# Mutating a minibinder against a putative pterin-4-alpha-carbinolamine dehydratase

The target is a putative pterin-4-alpha-carbinolamine dehydratase.

Target sequence: MSKLTEQSCESCRADAPQVTDSEKQDLIRQLPDWDIVELDDEPQLRRQFKFRNFAEAQVFTNKVADMAEEEGHHPAILLEYGKVTVRWWTHKIGGLHKNDFIMAARTDQAYQQQE

Starting binder: SLKEEIAALKKEHDEIFEAFWEANDFHIKFERLYRNLKQAGLLSEEEKKRFRRELRYQEKQLRKMQRTAQRMEERIQELKRQQ

Co-folded model of the target and the binder:
Amino acid sequence: MSKLTEQSCESCRADAPQVTDSEKQDLIRQLPDWDIVELDDEPQLRRQFKFRNFAEAQVFTNKVADMAEEEGHHPAILLEYGKVTVRWWTHKIGGLHKNDFIMAARTDQAYQQQE
Amino acid sequence: SLKEEIAALKKEHDEIFEAFWEANDFHIKFERLYRNLKQAGLLSEEEKKRFRRELRYQEKQLRKMQRTAQRMEERIQELKRQQ
Repeated sequence: MSKLTEQSCESCRADAPQVTDSEKQDLIRQLPDWDIVELDDEPQLRRQFKFRNFAEAQVFTNKVADMAEEEGHHPAILLEYGKVTVRWWTHKIGGLHKNDFIMAARTDQAYQQQE
Repeated sequence: SLKEEIAALKKEHDEIFEAFWEANDFHIKFERLYRNLKQAGLLSEEEKKRFRRELRYQEKQLRKMQRTAQRMEERIQELKRQQ
């Protein structure tokens, strides 16, 4: 399976199937710091990112938000003192699409480049 | 001195912040264990209640540590304005 960081997001129809359990296992191996969690009865990708202070956390938050706007696919971002929590899922299908894993991988890249 | 007080607070801030991240990492792993056991059908209702209670306790302690680190940073900034 090609690297998630080399892939582009694709259009997702409202009736698109969620990723299968087999696909989740394969994709999550590329995202070892992310968890798949059930929130509001929907599976979501979630990771927490640490920062030395609020200003650096804010810079990262804005990078993720800019990336989301560019791709037309939006996460939940919680900015706290020294910590940012990012959750990716696909609203229109109520769960996980491959795009969510692609965006999670790009979120990791943004963090690594800032670190 | 003011300089010495700032240095001591920076050290305390860094120590509590490192402890916060260690506790946060443990909390993530503990939550993951709970989810895996629950999904596997290996927990009674009483065991689920005990796990949820412990998770809430950990969340409370994490918020307390986070607020403490934030207050130290605010105090450091206040003291720097007096220099």

Every structure and outcome below is a computed prediction, with no experimental test behind it.

## 1. R32Q+R35K

Does R32Q+R35K leave predicted binding intact?

Result: No, it impairs it. On the binder's first helix, Arg32 and Arg35 each form a salt bridge with the target's Asp35, and Arg35 also rests against target Val37. Gln32 and Lys35 only graze the target. Lysine keeps the charge but not the bridge, so arginine's reach may matter, though the two mutations cannot be judged separately. The starting design stays.

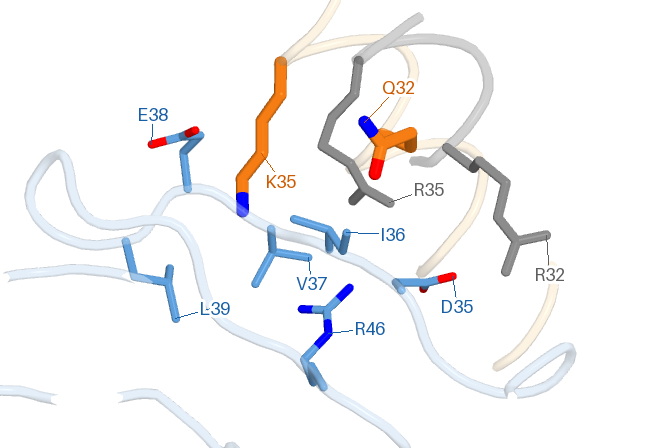
R32Q+R35K, with old side chains in gray, new ones in orange and target residues, including Asp35, Val37 and Arg46, in blue. Here and below, any dashes link polar atoms that lie close in one sampled model; the text follows the consensus of the predictions, so the two can differ.

## 2. E73D

If the binder carried E73D, would its predicted binding get stronger?

Result: No, it would stay about the same. Glu73, on the second helix, lies against the target's Tyr81. The shorter aspartate still reaches that residue, which may be why little changes. Glu73 is retained.

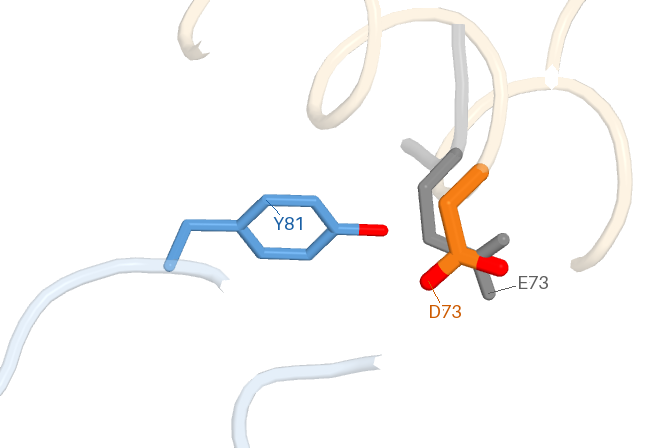
E73D beside the target's Tyr81.

## 3. A69I+Q70Y

Would you expect A69I+Q70Y to help this binder engage the target?

Result: No, it is predicted to hinder engagement. Both larger side chains on the second helix press against target Tyr81, which Ala69 only brushed, and Tyr70 adds a hydrogen bond to its backbone. Meanwhile, binder Gln66 gives up its own bond to that backbone for one to target Glu80. The added bulk may disturb an existing fit. Neither mutation is kept.

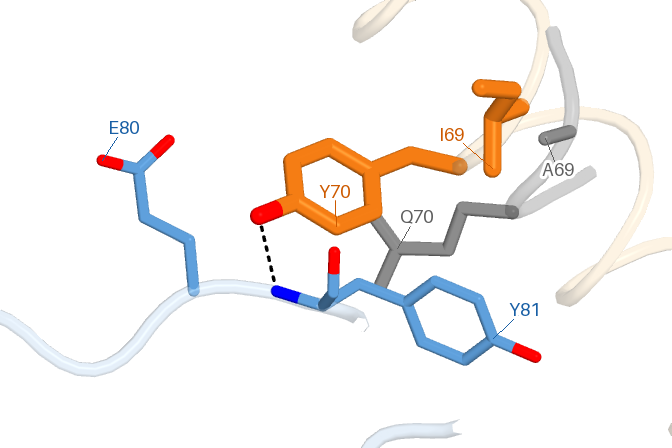
A69I+Q70Y with the target's Glu80 and Tyr81.

## 4. W21S

Does W21S leave binding intact in the model?

Result: Yes, and it improves it. Trp21, on the first helix, lies against the target's Phe49, Lys50 and Lys83. Serine instead hydrogen-bonds to Lys50 through both side chain and backbone. Nearby, binder Glu18 gains a salt bridge with target Arg52, and binder His13 bonds to that arginine's backbone.

A small polar residue probably lets the helix settle in a way the bulky ring prevented. W21S is carried forward.

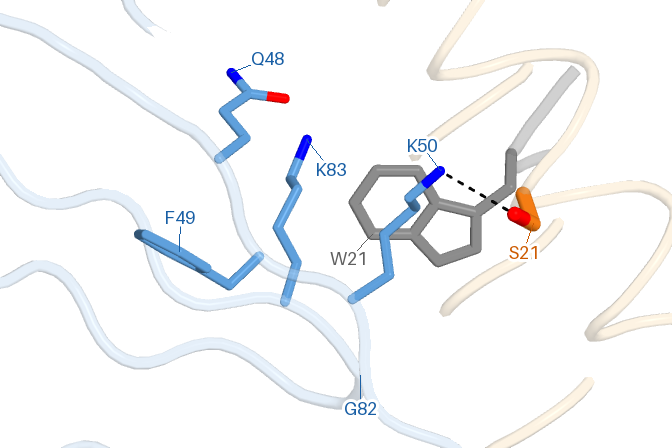
W21S among the target's Phe49, Lys50 and Lys83.

## 5. R56A

If the best design so far carried R56A, would its modelled binding get stronger?

Result: No, it would hardly change. Position 56 on the second helix makes no lasting contact with the target as either arginine or alanine. The mutation is set aside.

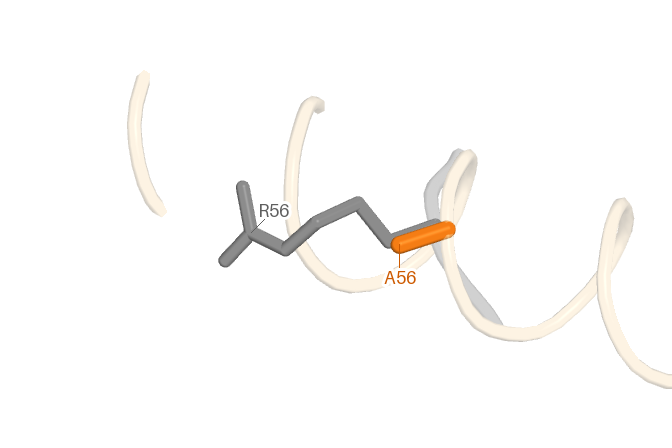
R56A, with no target residue close enough to draw.

## 6. Q70S

Would you expect Q70S to help the binder engage the target?

Result: No, predicted engagement seems unaffected. Serine sits against target Tyr81 as glutamine does, suggesting that this contact does not need a long side chain. Gln70 stays.

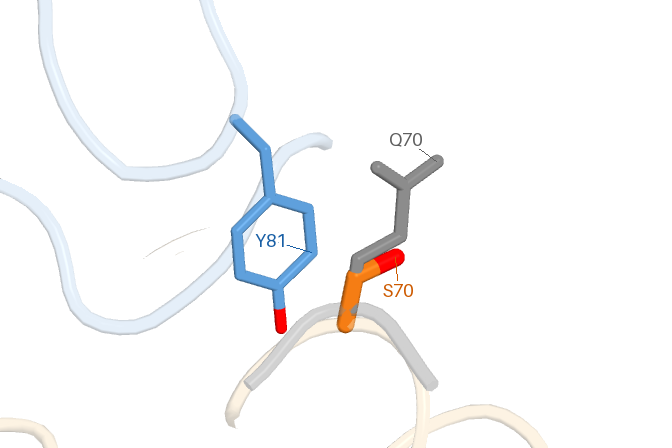
Q70S next to the target's Tyr81.

## 7. I28V+E31D

Does I28V+E31D leave computed binding intact?

Result: Yes, essentially untouched. Both mutations shorten side chains on the first helix. Ile28 rests on the target's Gln48, whereas Val28 only skims it. Asp31 preserves the salt bridge from Glu31 to target Arg46, so charge may count for more than length there. The pair is not adopted.

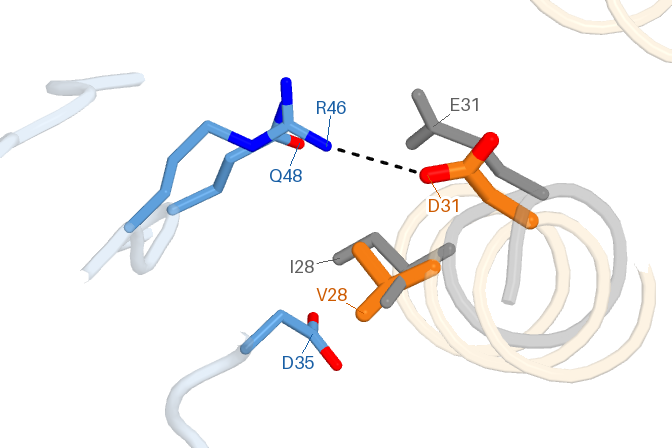
I28V+E31D with the target's Asp35, Arg46 and Gln48.

## 8. H13W+F20Q

If the binder carried H13W+F20Q, would its predicted binding get stronger?

Result: No, it would weaken instead. On the first helix, Trp13 keeps histidine's hydrogen bond to target Tyr81 but loses the one to the backbone of target Arg52. Gln20 replaces phenylalanine's packing against target Lys50 and Lys83 with a hydrogen bond to Lys50. Binder Phe17 also loses some packing, and binder Glu18 its salt bridge. Either mutation could be responsible, and both are dropped.

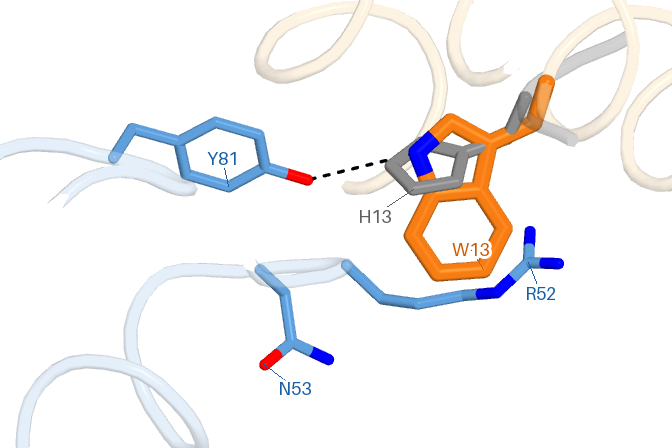
H13W near the target's Arg52, Asn53 and Tyr81.

## 9. N24L+R56A

Would you expect N24L+R56A to help engagement?

Result: Yes, the model says it should. Asn24, on the first helix, hydrogen-bonds to the target's Gln48 and Lys83 and touches its Lys50. Leucine gives up those bonds and nestles against both lysines, while binder Phe20 loses contact with Lys50. Lysine has a long hydrocarbon stem beneath its charged tip, which plausibly suits a nonpolar neighbor.

Position 56 still makes no stable contact, and R56A alone changed little, so N24L is the likely source of the gain. Both join W21S in the best design so far.

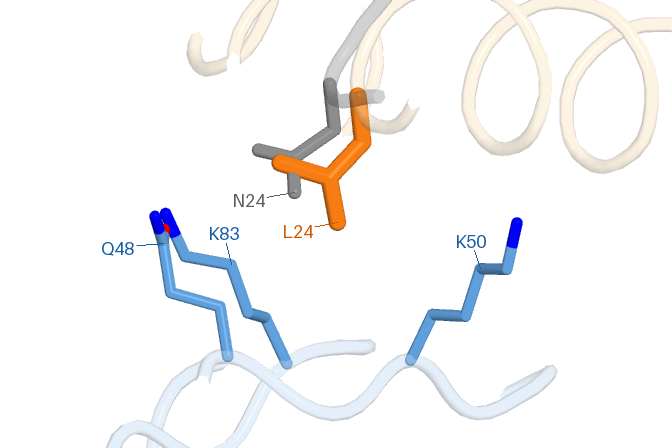
N24L with the target's Gln48, Lys50 and Lys83.

## 10. F30Y

Does F30Y leave predicted binding intact?

Result: Yes, it is practically unchanged. Although position 30 is on the first helix, neither ring holds a contact with the target, so the added hydroxyl has no evident partner there. Phe30 remains.

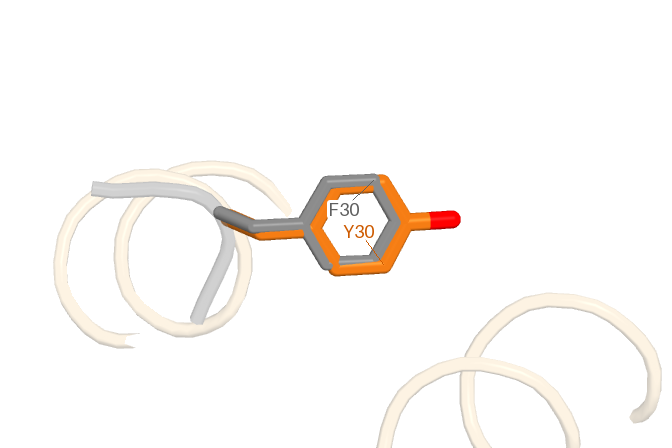
F30Y, with no target residue near enough to show.

## 11. K49R

If the binder carried K49R, would it be expected to bind more strongly?

Result: No, it would bind about as well. This swap on the second helix preserves the positive charge, and neither side chain consistently reaches the target. The binder keeps Lys49.

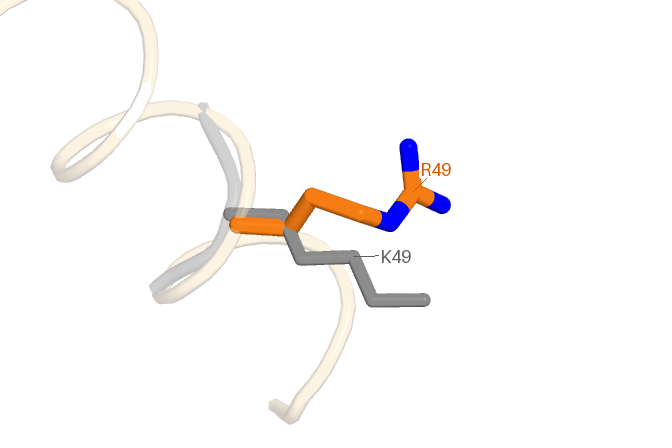
K49R, too far from the target for any of its residues to appear.

## 12. F20R

Would you expect F20R to help the binder engage the target?

Result: No, it should hinder engagement, according to the model. Phe20 lies against target Lys83, while arginine loses that contact and only brushes the target's Phe51, Arg52, Tyr81 and Gly82. A positive charge is probably a poor substitute for a nonpolar ring beside so many basic residues. Phe20 stays.

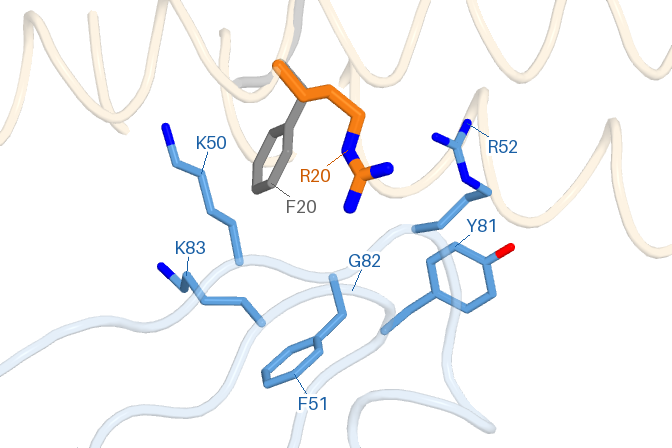
F20R amid target residues including Lys50, Arg52, Tyr81 and Lys83.

## 13. F17I

Does F17I leave modelled binding intact?

Result: Yes, essentially untouched. Phe17, on the first helix, leans on the target's loop residues Phe51 and Arg52. Isoleucine holds on to Arg52 alone, which suggests that an aromatic ring is optional here. The mutation is not carried forward.

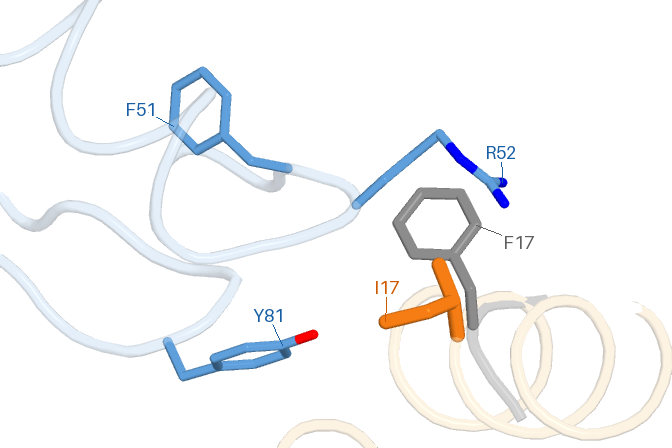
F17I with the target's Phe51, Arg52 and Tyr81.

## 14. S21Y

If the binder carried S21Y, would its predicted binding get stronger?

Result: No, it would weaken sharply. Tyrosine spreads over the target's Lys50, Phe51 and Arg52 but forfeits serine's hydrogen bonds to Lys50. The neighbors shift too: binder Asp14 loses its salt bridge with target Arg52, and binder Phe17 and Phe20 come away from target Phe51 and Lys83, respectively. The large ring seems to unseat this stretch of helix. Ser21 is retained.

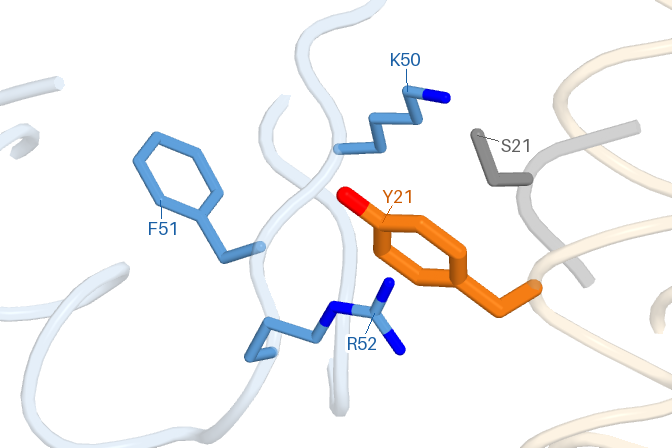
S21Y against the target's Lys50, Phe51 and Arg52.

## 15. I28E+Q70M

Would you expect I28E+Q70M to help engagement?

Result: No, it is predicted to hinder it. Glu28 exchanges isoleucine's packing against target Gln48 for a hydrogen bond, and Met70 touches target Tyr81 as glutamine did. Binder Arg63 even gains a salt bridge with target Glu80, so the contacts do not readily explain the decline. Stripping water from the new glutamate may be costly, but neither mutation is tested alone. The pair is discarded.

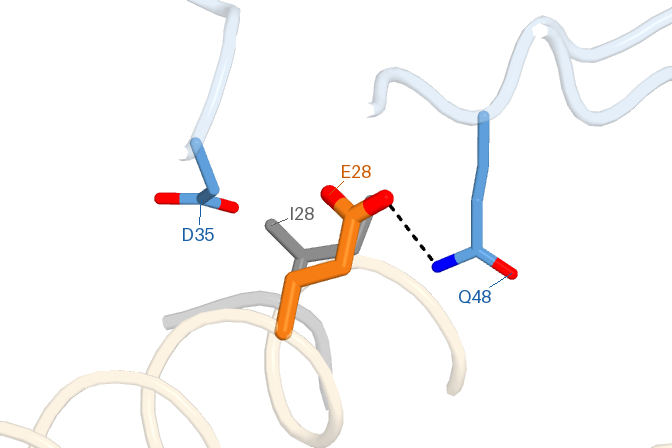
I28E near the target's Asp35 and Gln48.

## 16. S21W+A69F

Does S21W+A69F leave predicted binding intact?

Result: No, it impairs it severely. Like tyrosine, Trp21 covers the target's Lys50, Phe51 and Arg52 without serine's hydrogen bonds, and binder Asp14, Phe17 and Phe20 suffer the same losses. Phe69 sits against target Tyr81, as Ala69 does in the best design so far. The resemblance to the S21Y mutant points to bulk at position 21, though A69F may contribute. Neither is kept.

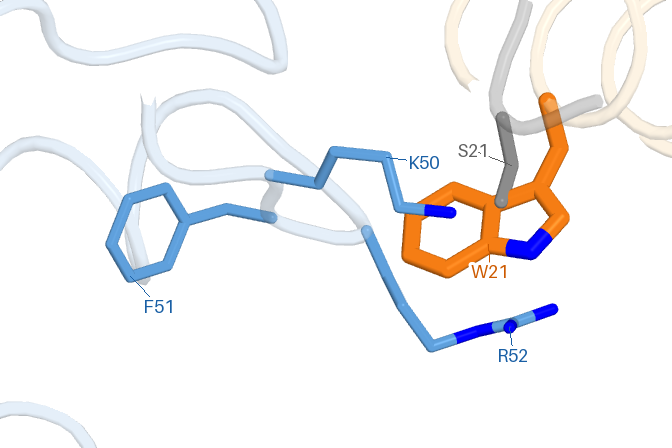
S21W with the target's Lys50, Phe51 and Arg52, the old binder laid onto the new pose.

## The final design

The best design overall carries W21S+N24L+R56A. It is predicted to bind far better than the starting design, and its interface is modelled with confidence.

Final sequence: SLKEEIAALKKEHDEIFEAFSEALDFHIKFERLYRNLKQAGLLSEEEKKRFRRELAYQEKQLRKMQRTAQRMEERIQELKRQQ

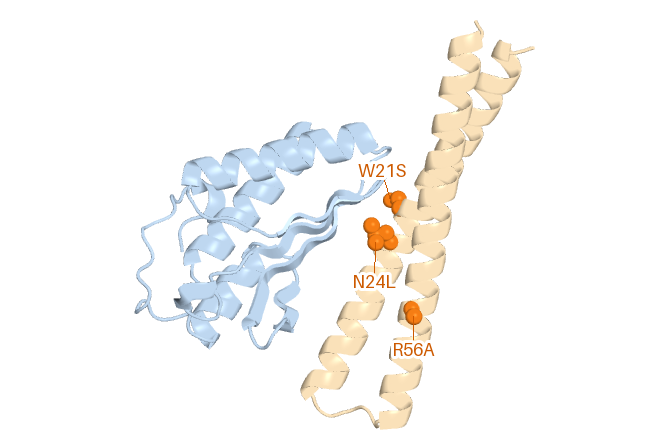
The whole final complex, with the target in pale blue, the binder in pale orange and the side chains of W21S+N24L+R56A as orange spheres.

## What this target wants from a binder

Around the target's Lys50 and Lys83, the predictions favor a small hydrogen-bonding serine at binder position 21, flanked by nonpolar Phe20 and Leu24. Binder position 17 accepts either phenylalanine or isoleucine against target Arg52, and binder Ile28 rests on target Gln48.

Complementary charges surround this patch. In the final model, binder Asp14, Asp25 and Glu31 pair with target Arg52, Lys50 and Arg46, respectively, while binder Arg32 and Arg35 hold target Asp35. The target's Tyr81 is met by hydrogen bonds from binder His13, Gln66 and Glu73 and by packing from Ala69 and Gln70. Shorter side chains are tolerated at 70 and 73, and at 28 and 31 together, while the swaps at noncontacting positions 30, 49 and 56 make little difference alone.

Above all, the predictions argue against a large aromatic residue at binder position 21. They also disfavor arginine at 20 and replacing the arginines at 32 and 35 together. Bulk at 69 and 70, glutamate at 28, tryptophan at 13 and glutamine at 20 deserve caution, though the evidence against them comes only from double mutants.